User: The target is a BrnT family toxin from Pseudomonadota, and the binder is an antibody Fv.

Target: MEFEWDENKRLKTLRERKIDFVDMIDLWDDPRRQEVRDLRNNYGEPRFQTIGQSKFNIYFVVYTERVYEDGAEVIRIISARRANKKEREMYENRTFSARIVS

Starting design: VH: EVQLVESGPALVKPTQTLTLTCSFSGFDEDDFELQLSWIRQPPGKALEWLALIDDIIGDIYITYSSSLKTRLTISKDTSKSQVVLTMTNMDPVDTATYYCARALIDQEQGSVALGLWGRGTLVTVSS VL: QPVLTQPPSASGTPGQRVTISCSGSSSYIGSGTISWYQQVPGTAPKLLIYGNSNRLSGVPDRFSGSKSATSASLAISGLQSEDEADYYCAAYSSSGSDPTVFGGGTKLTVL

A model of the two together, with the target as the first chain:
């Protein structure tokens, strides 16, 4: 599985939030990772929200999936933050896909 | 508790630009998701959606009413906890109560509704 | 003109069941999701139903929503005098030229 991102966005997120997109790759090795497709807007490509673990923290990551002409599937990380209290509870209870943003 | 309050001029002259502010409060600092819409309602008439701004971790998505898009601009001022709508070239037919509303989004169903409304602000465009 | 069509008025007596229809294209109603709003004159609208049939917390269970491919309905059972208000449907579709569109509204009178 291959990953990509906007390098300027990675550096900004690292500077401002102390979160490196490189470390967010760990979420895809988390057997408890949960995801939901984000249908709220027409982004022009599939967009997803995922929650999972890297080291000892739970993260919320926005990503898209791209399929290139050679058939390569690549995960593009768009943004990342630490999960808030409600999201950590959803991670533990396996209820992230039933999330209501209100 | 999340709250929304609209503010702006009560009276505008024809051709002027209207600037409306939606001030929001009661958000958790860790909540990085806000979709806000502007809706108007002329006196005695139906609701009309104008624009939305959706902010997920600083990723901004904006859409305007297709019939009004050349007159509308929406932006978010995070430092002031405000969303600002401008509408150019005001006309007496634009007299309406203007509302801001926060979306309620059901991720499992993929649905979006207007879950929390401000009280609205009446804008009268002089004849 | 509203993209969604509602009857301009509806009426019933206390205790009756009334339905308010909302019709439109399959792209908004069929592919999208419907929400319903109550507006007491002089106040802001408030959400009753989202996602076609989900009641917002605090909304009485006598309010219910349903949807088919080109039509949606709000049903109010056990009609009460405080239900006298304007009711709006809205459709949400991220693929629509406007993601949210409203119906023209229905004035409900309780006799």
């Amino acid at each position: 599985m291959e990953f990509e991102w906007d390098e300027n966005k990675r550096l900004k997120t690292l500077r401002e939030r102390k979160i490196d997109f490189v470390d967010m790759i760990d979420l895809w090795d988390d057997p408890r990772r949960q995801e939901v497709r984000d249908l709220r807007n027409n982004y022009g490509e599939p967009r997803f929200q995922t929650i999972g673990q890297s080291k000892f923290n739970i993260y919320f990551v926005v990503y898209t999936e791209r399929v290139y002409e050679d058939g390569a599937e690549v995960i593009r990380i768009i943004s990342a933050r630490r999960a808030n209290k409600k999201e950590r509870e959803m991670y533990e209870n396996r209820t992230f896909s039933a999330r209501i943003v209100s | 508790e999340v709250q929304l309050v609209e503010s702006g001029p009560a009276l505008v002259k024809p051709t002027q630009t209207l600037t409306l502010t939606c001030s929001f409060s009661g958000f958790d600092e860790d909540d990085f998701e806000l979709q806000l819409s502007w809706i108007r309602q002329p006196p005695g008439k139906a609701l009309e959606w104008l624009a939305l701004i959706d902010d997920i971790i600083g990723d901004i998505y904006i859409t305007y009413s297709s019939s009004l898009k050349t007159r509308l601009t929406i932006s978010k001022d995070t430092s002031k906890s405000q969303v600002v709508l401008t509408m150019t070239n005001m006309d007496p037919v634009d007299t309406a109560t203007y509302y801001c509303a926060r979306a309620l989004i059901d991720q499992e169903q993929g649905s979006v509704a207007l879950g929390l409304w401000g009280r609205g602000t009446l804008v009268t465009v002089s004849s | 003109q509203p993209v969604l069509t509602q009857p301009p008025s509806a009426s019933g007596t206390p205790g009756q069941r009334v339905t308010i229809s909302c019709s439109g294209s399959s792209s908004y109603i069929g592919s999208g999701t419907i929400s319903w709003y109550q507006q007491v004159p002089g106040t802001a609208p408030k959400l009753l139903i989202y996602g076609n049939s989900n009641r917002l917390s605090g909304v009485p269970d006598r309010f219910s929503g349903s949807k088919s491919a080109t039509s949606a309905s709000l049903a109010i059972s056990g009609l009460q005098s405080e239900d006298e208000a304007d009711y709006y449907c809205a459709a949400y579709s991220s693929s629509g030229s406007d993601p949210t569109v409203f119906g023209g509204g229905t004035k409900l009178t309780v006799l």

What is the site like?

Reply: It is rich in arginine, spanning several strands, the loop around Arg40 and the tail ending at Ser102. Every structure and every verdict on binding here comes from computation, not experiment. Binder residues are marked VH or VL, and unmarked residues are the target's. Numbering is sequential along each chain, not by an antibody scheme. Each trial builds on the baseline, the best design so far.

User: What does VH p.Glu108Lys do?

Reply: VH Glu108, in CDR-H3, makes a backbone hydrogen bond with Ser97. Predicted binding is essentially unchanged, so the baseline stays. The lysine only grazes Ser97 and Ala98, suggesting that charge matters little here.

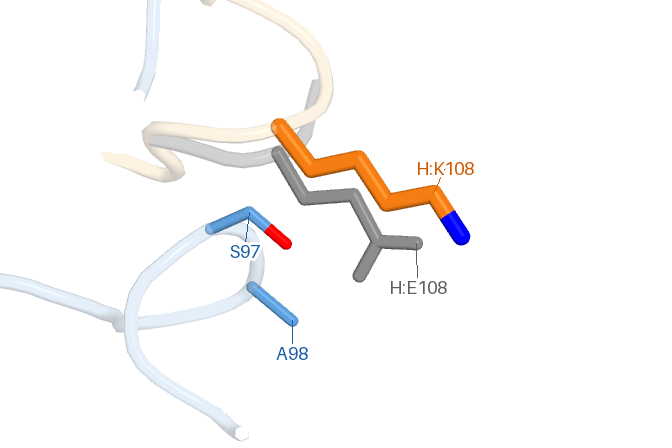
VH p.Glu108Lys beside Ser97 and Ala98, with the old side chain gray, the new one orange and target residues blue. Here and below, any dashes link polar atoms that lie close in one sampled model; a bond that most other predictions lack is treated as absent in the text.

User: How about VH p.Glu33Trp, VH p.Gln35Tyr and VL p.Tyr92Trp together?

Reply: In CDR-H1, VH Glu33 forms salt bridges with Arg40 and Arg99 and hydrogen-bonds to Gln49, while VH Gln35 brushes Arg40 and Asn41. VL Tyr92, in CDR-L3, bonds to the Arg40 backbone. The modelled interaction gets much weaker, and the set is dropped. All three new rings rest against Arg40, and VH Tyr35 adds hydrogen bonds, but these probably cannot repay the lost salt bridges.

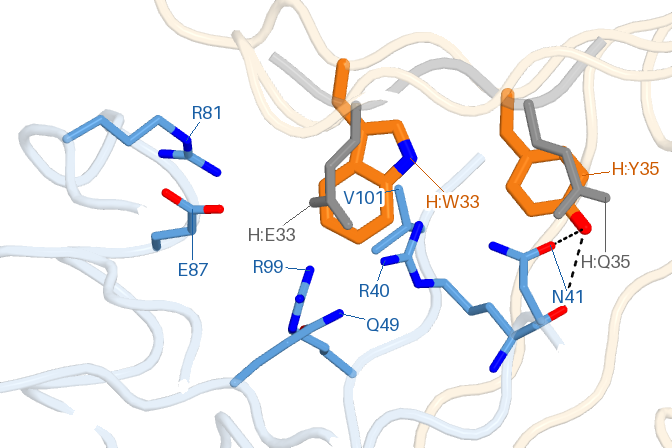
VH p.Glu33Trp and VH p.Gln35Tyr with Arg40, Asn41, Gln49 and Arg99.

User: And VH p.Glu33Trp with VL p.Tyr28Asn and VL p.Tyr92Trp?

Reply: Unlike the other two residues, which engage Arg40, VL Tyr28 in CDR-L1 has no lasting target contact. This combination is predicted to impair binding and is set aside. VL Asn28 makes no contact either, and the tryptophans offer packing in place of polar bonds, the likely cost.

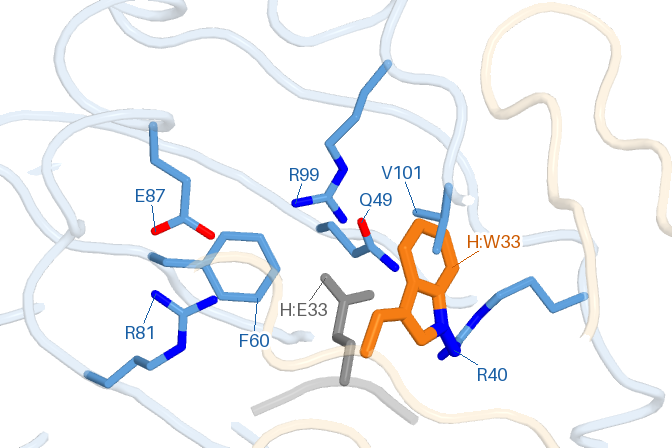
VH p.Glu33Trp among Arg40, Gln49, Arg99 and Val101.

User: What about VH p.Glu33Trp alone?

Reply: This trial isolates the glutamate that bridges Arg40 and Arg99. The modelled interaction weakens, so glutamate stays. Tryptophan lies against Phe60, Arg99 and Val101, but a neutral ring apparently cannot replace a negative charge between arginines.

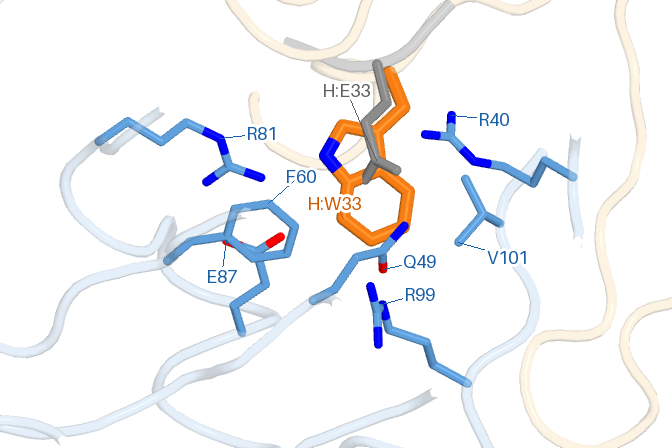
VH p.Glu33Trp with Arg40, Phe60, Arg99 and Val101.

User: What happens with VH p.Gln107Leu?

Reply: VH Gln107, in CDR-H3, touches Val36 and Arg99 and hydrogen-bonds to Gln49. The substitution is predicted to improve binding and enters the baseline. Leucine gives up the Gln49 bond, keeps the other contacts, including a backbone bond with Arg99, and reaches Asp38. A nonpolar side chain probably suits the surface formed by Val36 and the hydrocarbon stem of Arg99.

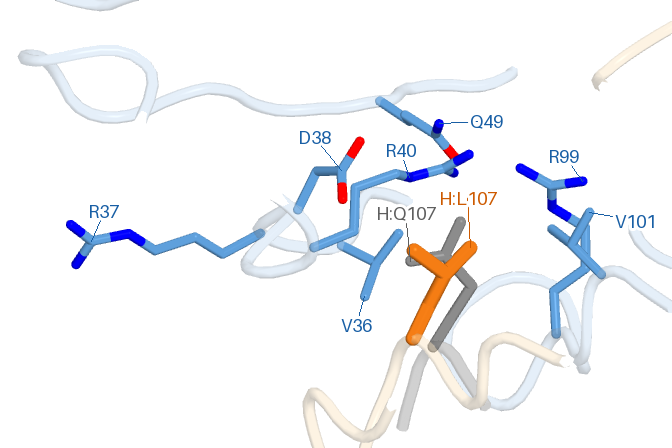
VH p.Gln107Leu near Val36, Asp38, Gln49 and Arg99.

User: And VL p.Tyr50Trp?

Reply: This framework tyrosine just reaches Ile100. The modelled interaction holds about level, and the substitution is not kept. The larger ring sits against Ile100, but contacts also shift along CDR-H3, perhaps cancelling any gain.

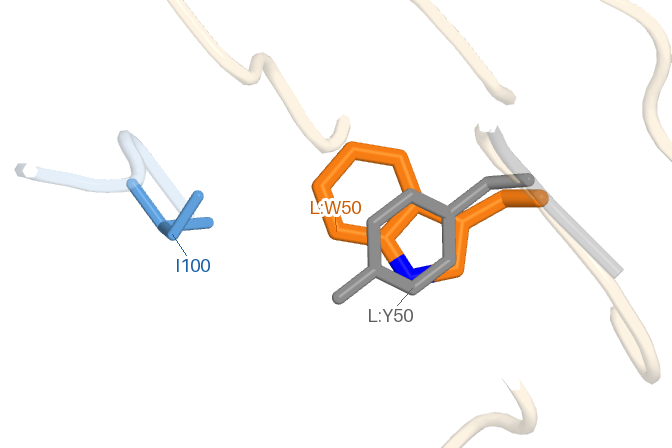
VL p.Tyr50Trp beside Ile100.

User: How does VH p.Asp106Trp fare?

Reply: VH Asp106, in CDR-H3, leans on Ile100. Replacing it is predicted to impair binding, so aspartate remains. Tryptophan finds no partner beyond Ile100. Contacts with Ser79 and Ala98 disappear elsewhere, but the local contacts do not explain the result.

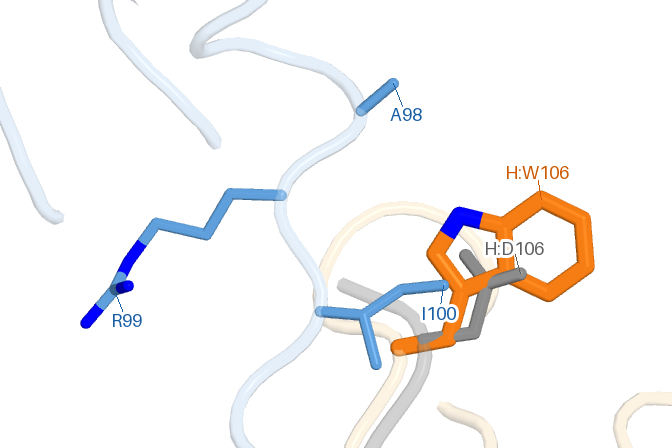
VH p.Asp106Trp with Ala98, Arg99 and Ile100.

User: What about VH p.Tyr61Asn?

Reply: VH Tyr61, in CDR-H2, lies across Asn41, Asn42 and Tyr43 and bonds to the Asn42 backbone. The modelled interaction becomes far weaker, and tyrosine is retained. Asparagine makes no stable contact, and VH Glu33 loses its hold on Gln49, Arg99 and Val101. The ring's reach may help seat the wider interface.

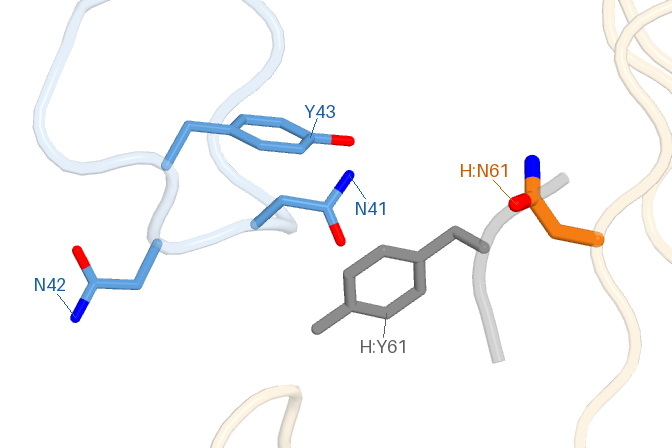
VH p.Tyr61Asn beside Asn41, Asn42 and Tyr43.

User: And VH p.Asp59Phe?

Reply: In the current baseline, this CDR-H2 aspartate forms a salt bridge with Lys9 and a hydrogen bond with Ser79. Phenylalanine is predicted to impair binding and is not adopted. It settles against Tyr43 and Arg47, which seems a poor trade for polar bonds in a basic neighbourhood.

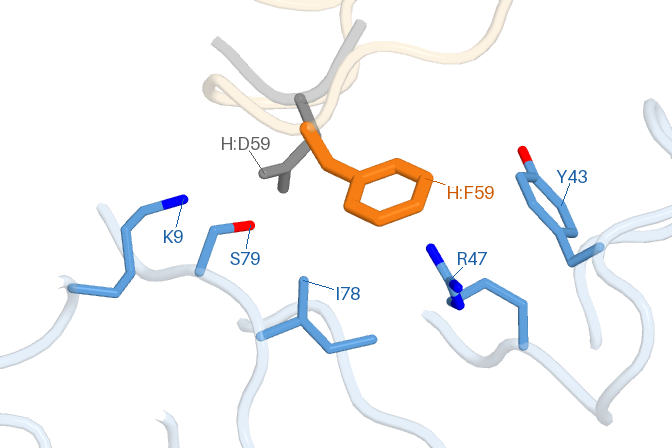
VH p.Asp59Phe with Lys9, Tyr43, Arg47 and Ser79.

User: What do VH p.Ile57Thr, VH p.Ala103Val and VL p.Ser94Thr do together?

Reply: VH Ile57 in CDR-H2 nestles against Phe60, Ser79 and Arg81, VH Ala103 in CDR-H3 skims Val101 and Ser102, and VL Ser94 in CDR-L3 touches Asn41. The modelled interaction weakens sharply, leaving the baseline as it is. VH Thr57 keeps Phe60 and hydrogen-bonds to Ser79 and Arg17, VH Val103 gains nothing, and VL Thr94 moves to Asn42. VH Glu33 switches from Arg40 to Arg81, suggesting a shifted fit that this trial cannot pin on one substitution.

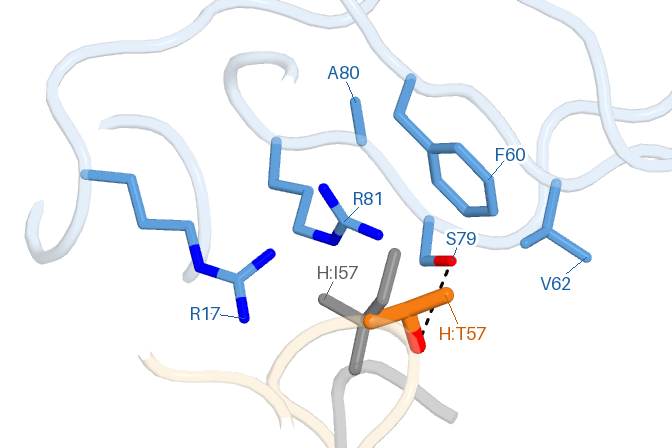
VH p.Ile57Thr among Arg17, Phe60, Ser79 and Arg81.

User: And VH p.Ala103Val by itself?

Reply: The alanine has only that glancing contact with Val101 and Ser102. Valine is predicted to impair binding severely and is discarded. Its own contacts look the same, yet VH Glu33 leaves Arg40, Gln49 and Arg99 for Arg81. A branched side chain may disturb how the binder's loops sit. That could account for the preceding trial, leaving the threonines' effects unknown.

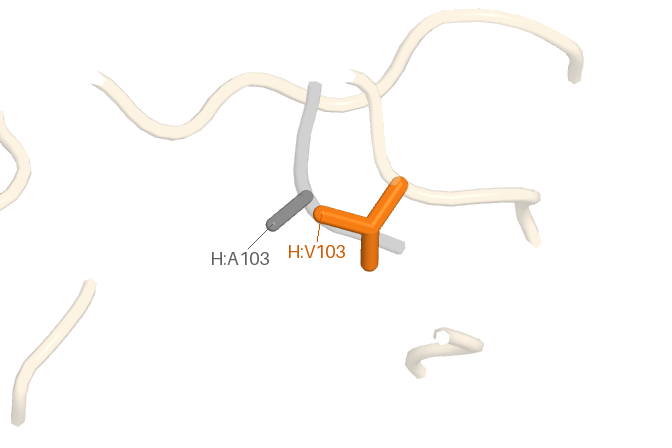
VH p.Ala103Val, with no target residue close enough to draw.

User: How about VH p.Gly58Asp, VH p.Glu108Thr and VH p.Gly115Asp?

Reply: Neither VH Gly58 in CDR-H2 nor VH Gly115 in CDR-H3 has a steady partner, while VH Glu108 now touches Ala98. The modelled interaction gets stronger, and all three join the baseline. VH Asp58 forms a salt bridge with Arg17, despite sitting near the like-charged Glu16. VH Thr108 and VH Asp115 make only faint contact, and VH Glu29 gains Asn84 and Lys85. The salt bridge is a plausible contributor, but none of the three is tested alone.

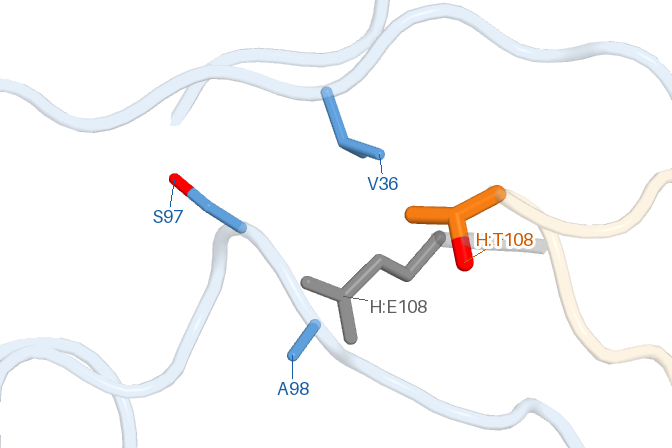
VH p.Glu108Thr near Val36, Ser97 and Ala98.

User: What about VH p.Leu107Asn, VL p.Tyr92Trp and VL p.Ser94Asn?

Reply: VH Leu107 fits against Val36, Asp38, Arg99 and Val101, VL Tyr92 bonds to the Arg40 backbone, and VL Ser94 touches Asn41. The set is predicted to impair binding greatly and is not carried forward. VL Asn94 adds bonds to the Leu39 and Asn42 backbones, but VH Asn107 and VL Trp92 scarcely meet the target. Those losses probably outweigh the gain.

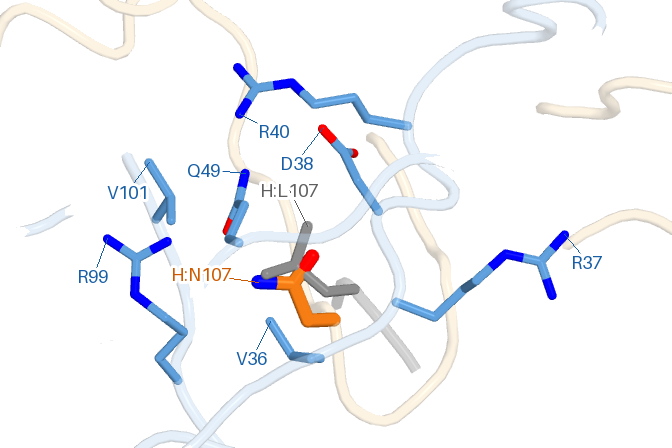
VH p.Leu107Asn with Val36, Asp38, Arg99 and Val101.

User: And VH p.Leu107Gln?

Reply: This restores the starting residue where leucine covers the Val36 and Val101 patch. The modelled interaction is much weaker, so leucine stays. Glutamine recovers its bonds to Gln49 and the Arg99 backbone but packs only against Val36, and VH Glu29 loses Asn84 and Lys85. Both directions of this swap suggest that nonpolar packing is worth more here than hydrogen bonding.

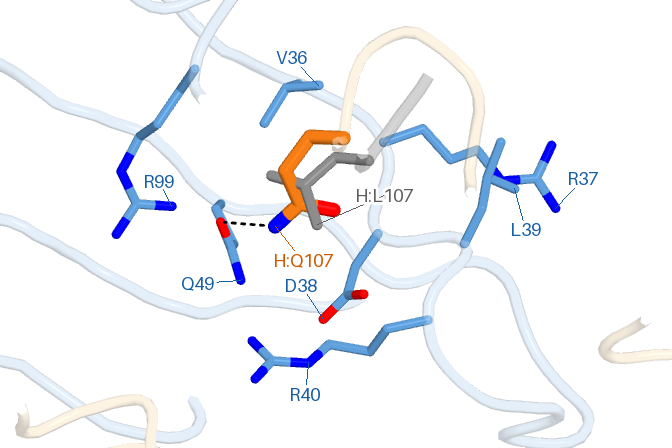
VH p.Leu107Gln near Val36, Asp38, Gln49 and Arg99.

User: What does VH p.Glu29His do?

Reply: VH Glu29, in CDR-H1, touches Asn84 and Lys85 and bonds to the backbones of Lys85 and Lys86. Predicted binding hardly moves, and the baseline stands. Histidine keeps none of these contacts, so they may contribute little.

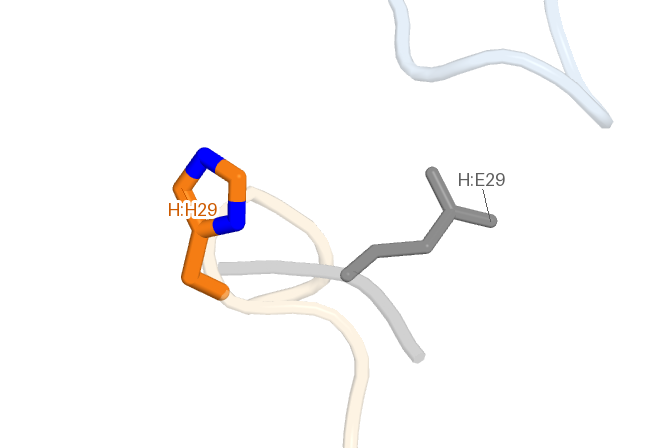
VH p.Glu29His, with the old binder laid onto the new pose and no target residue close enough to draw.

User: Which design is best overall?

Reply: It carries VH p.Gly58Asp, VH p.Gln107Leu, VH p.Glu108Thr and VH p.Gly115Asp, with VL unchanged. Its modelled interaction is far stronger than the starting design's, and its interface is predicted with confidence.

Final design: VH: EVQLVESGPALVKPTQTLTLTCSFSGFDEDDFELQLSWIRQPPGKALEWLALIDDIIDDIYITYSSSLKTRLTISKDTSKSQVVLTMTNMDPVDTATYYCARALIDLTQGSVALDLWGRGTLVTVSS VL: QPVLTQPPSASGTPGQRVTISCSGSSSYIGSGTISWYQQVPGTAPKLLIYGNSNRLSGVPDRFSGSKSATSASLAISGLQSEDEADYYCAAYSSSGSDPTVFGGGTKLTVL

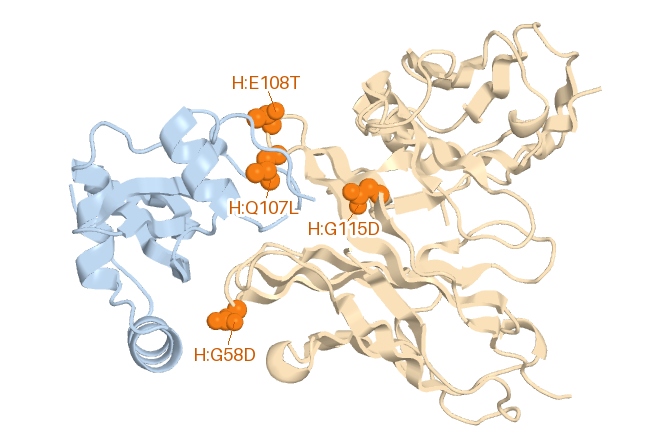
The whole final complex, with the target pale blue, the binder pale orange and side chains that differ from the start as orange spheres.

User: What does this target want from a binder?

Reply: The predictions favor acids facing its basic residues: VH Glu33 between Arg40 and Arg99, and VH Asp59 near Lys9 or Arg47. VH Asp58 beside Arg17 fits that pattern, though its support comes only from a combined trial. They also favor nonpolar leucine at VH 107 against Val36 and Val101, aromatic tyrosine at VH 61 over Asn41 and Tyr43, and small alanine at VH 103. VH Ile57 and VL Tyr92 look worth keeping, although neither is changed alone.

The predictions argue against trading the acids at VH 33, 59 or 106 for bulky rings, shortening VH Tyr61, enlarging VH Ala103 or making VH 107 polar. Extra contacts alone are a poor guide, especially when they cost the salt bridges around Arg40 and Arg99.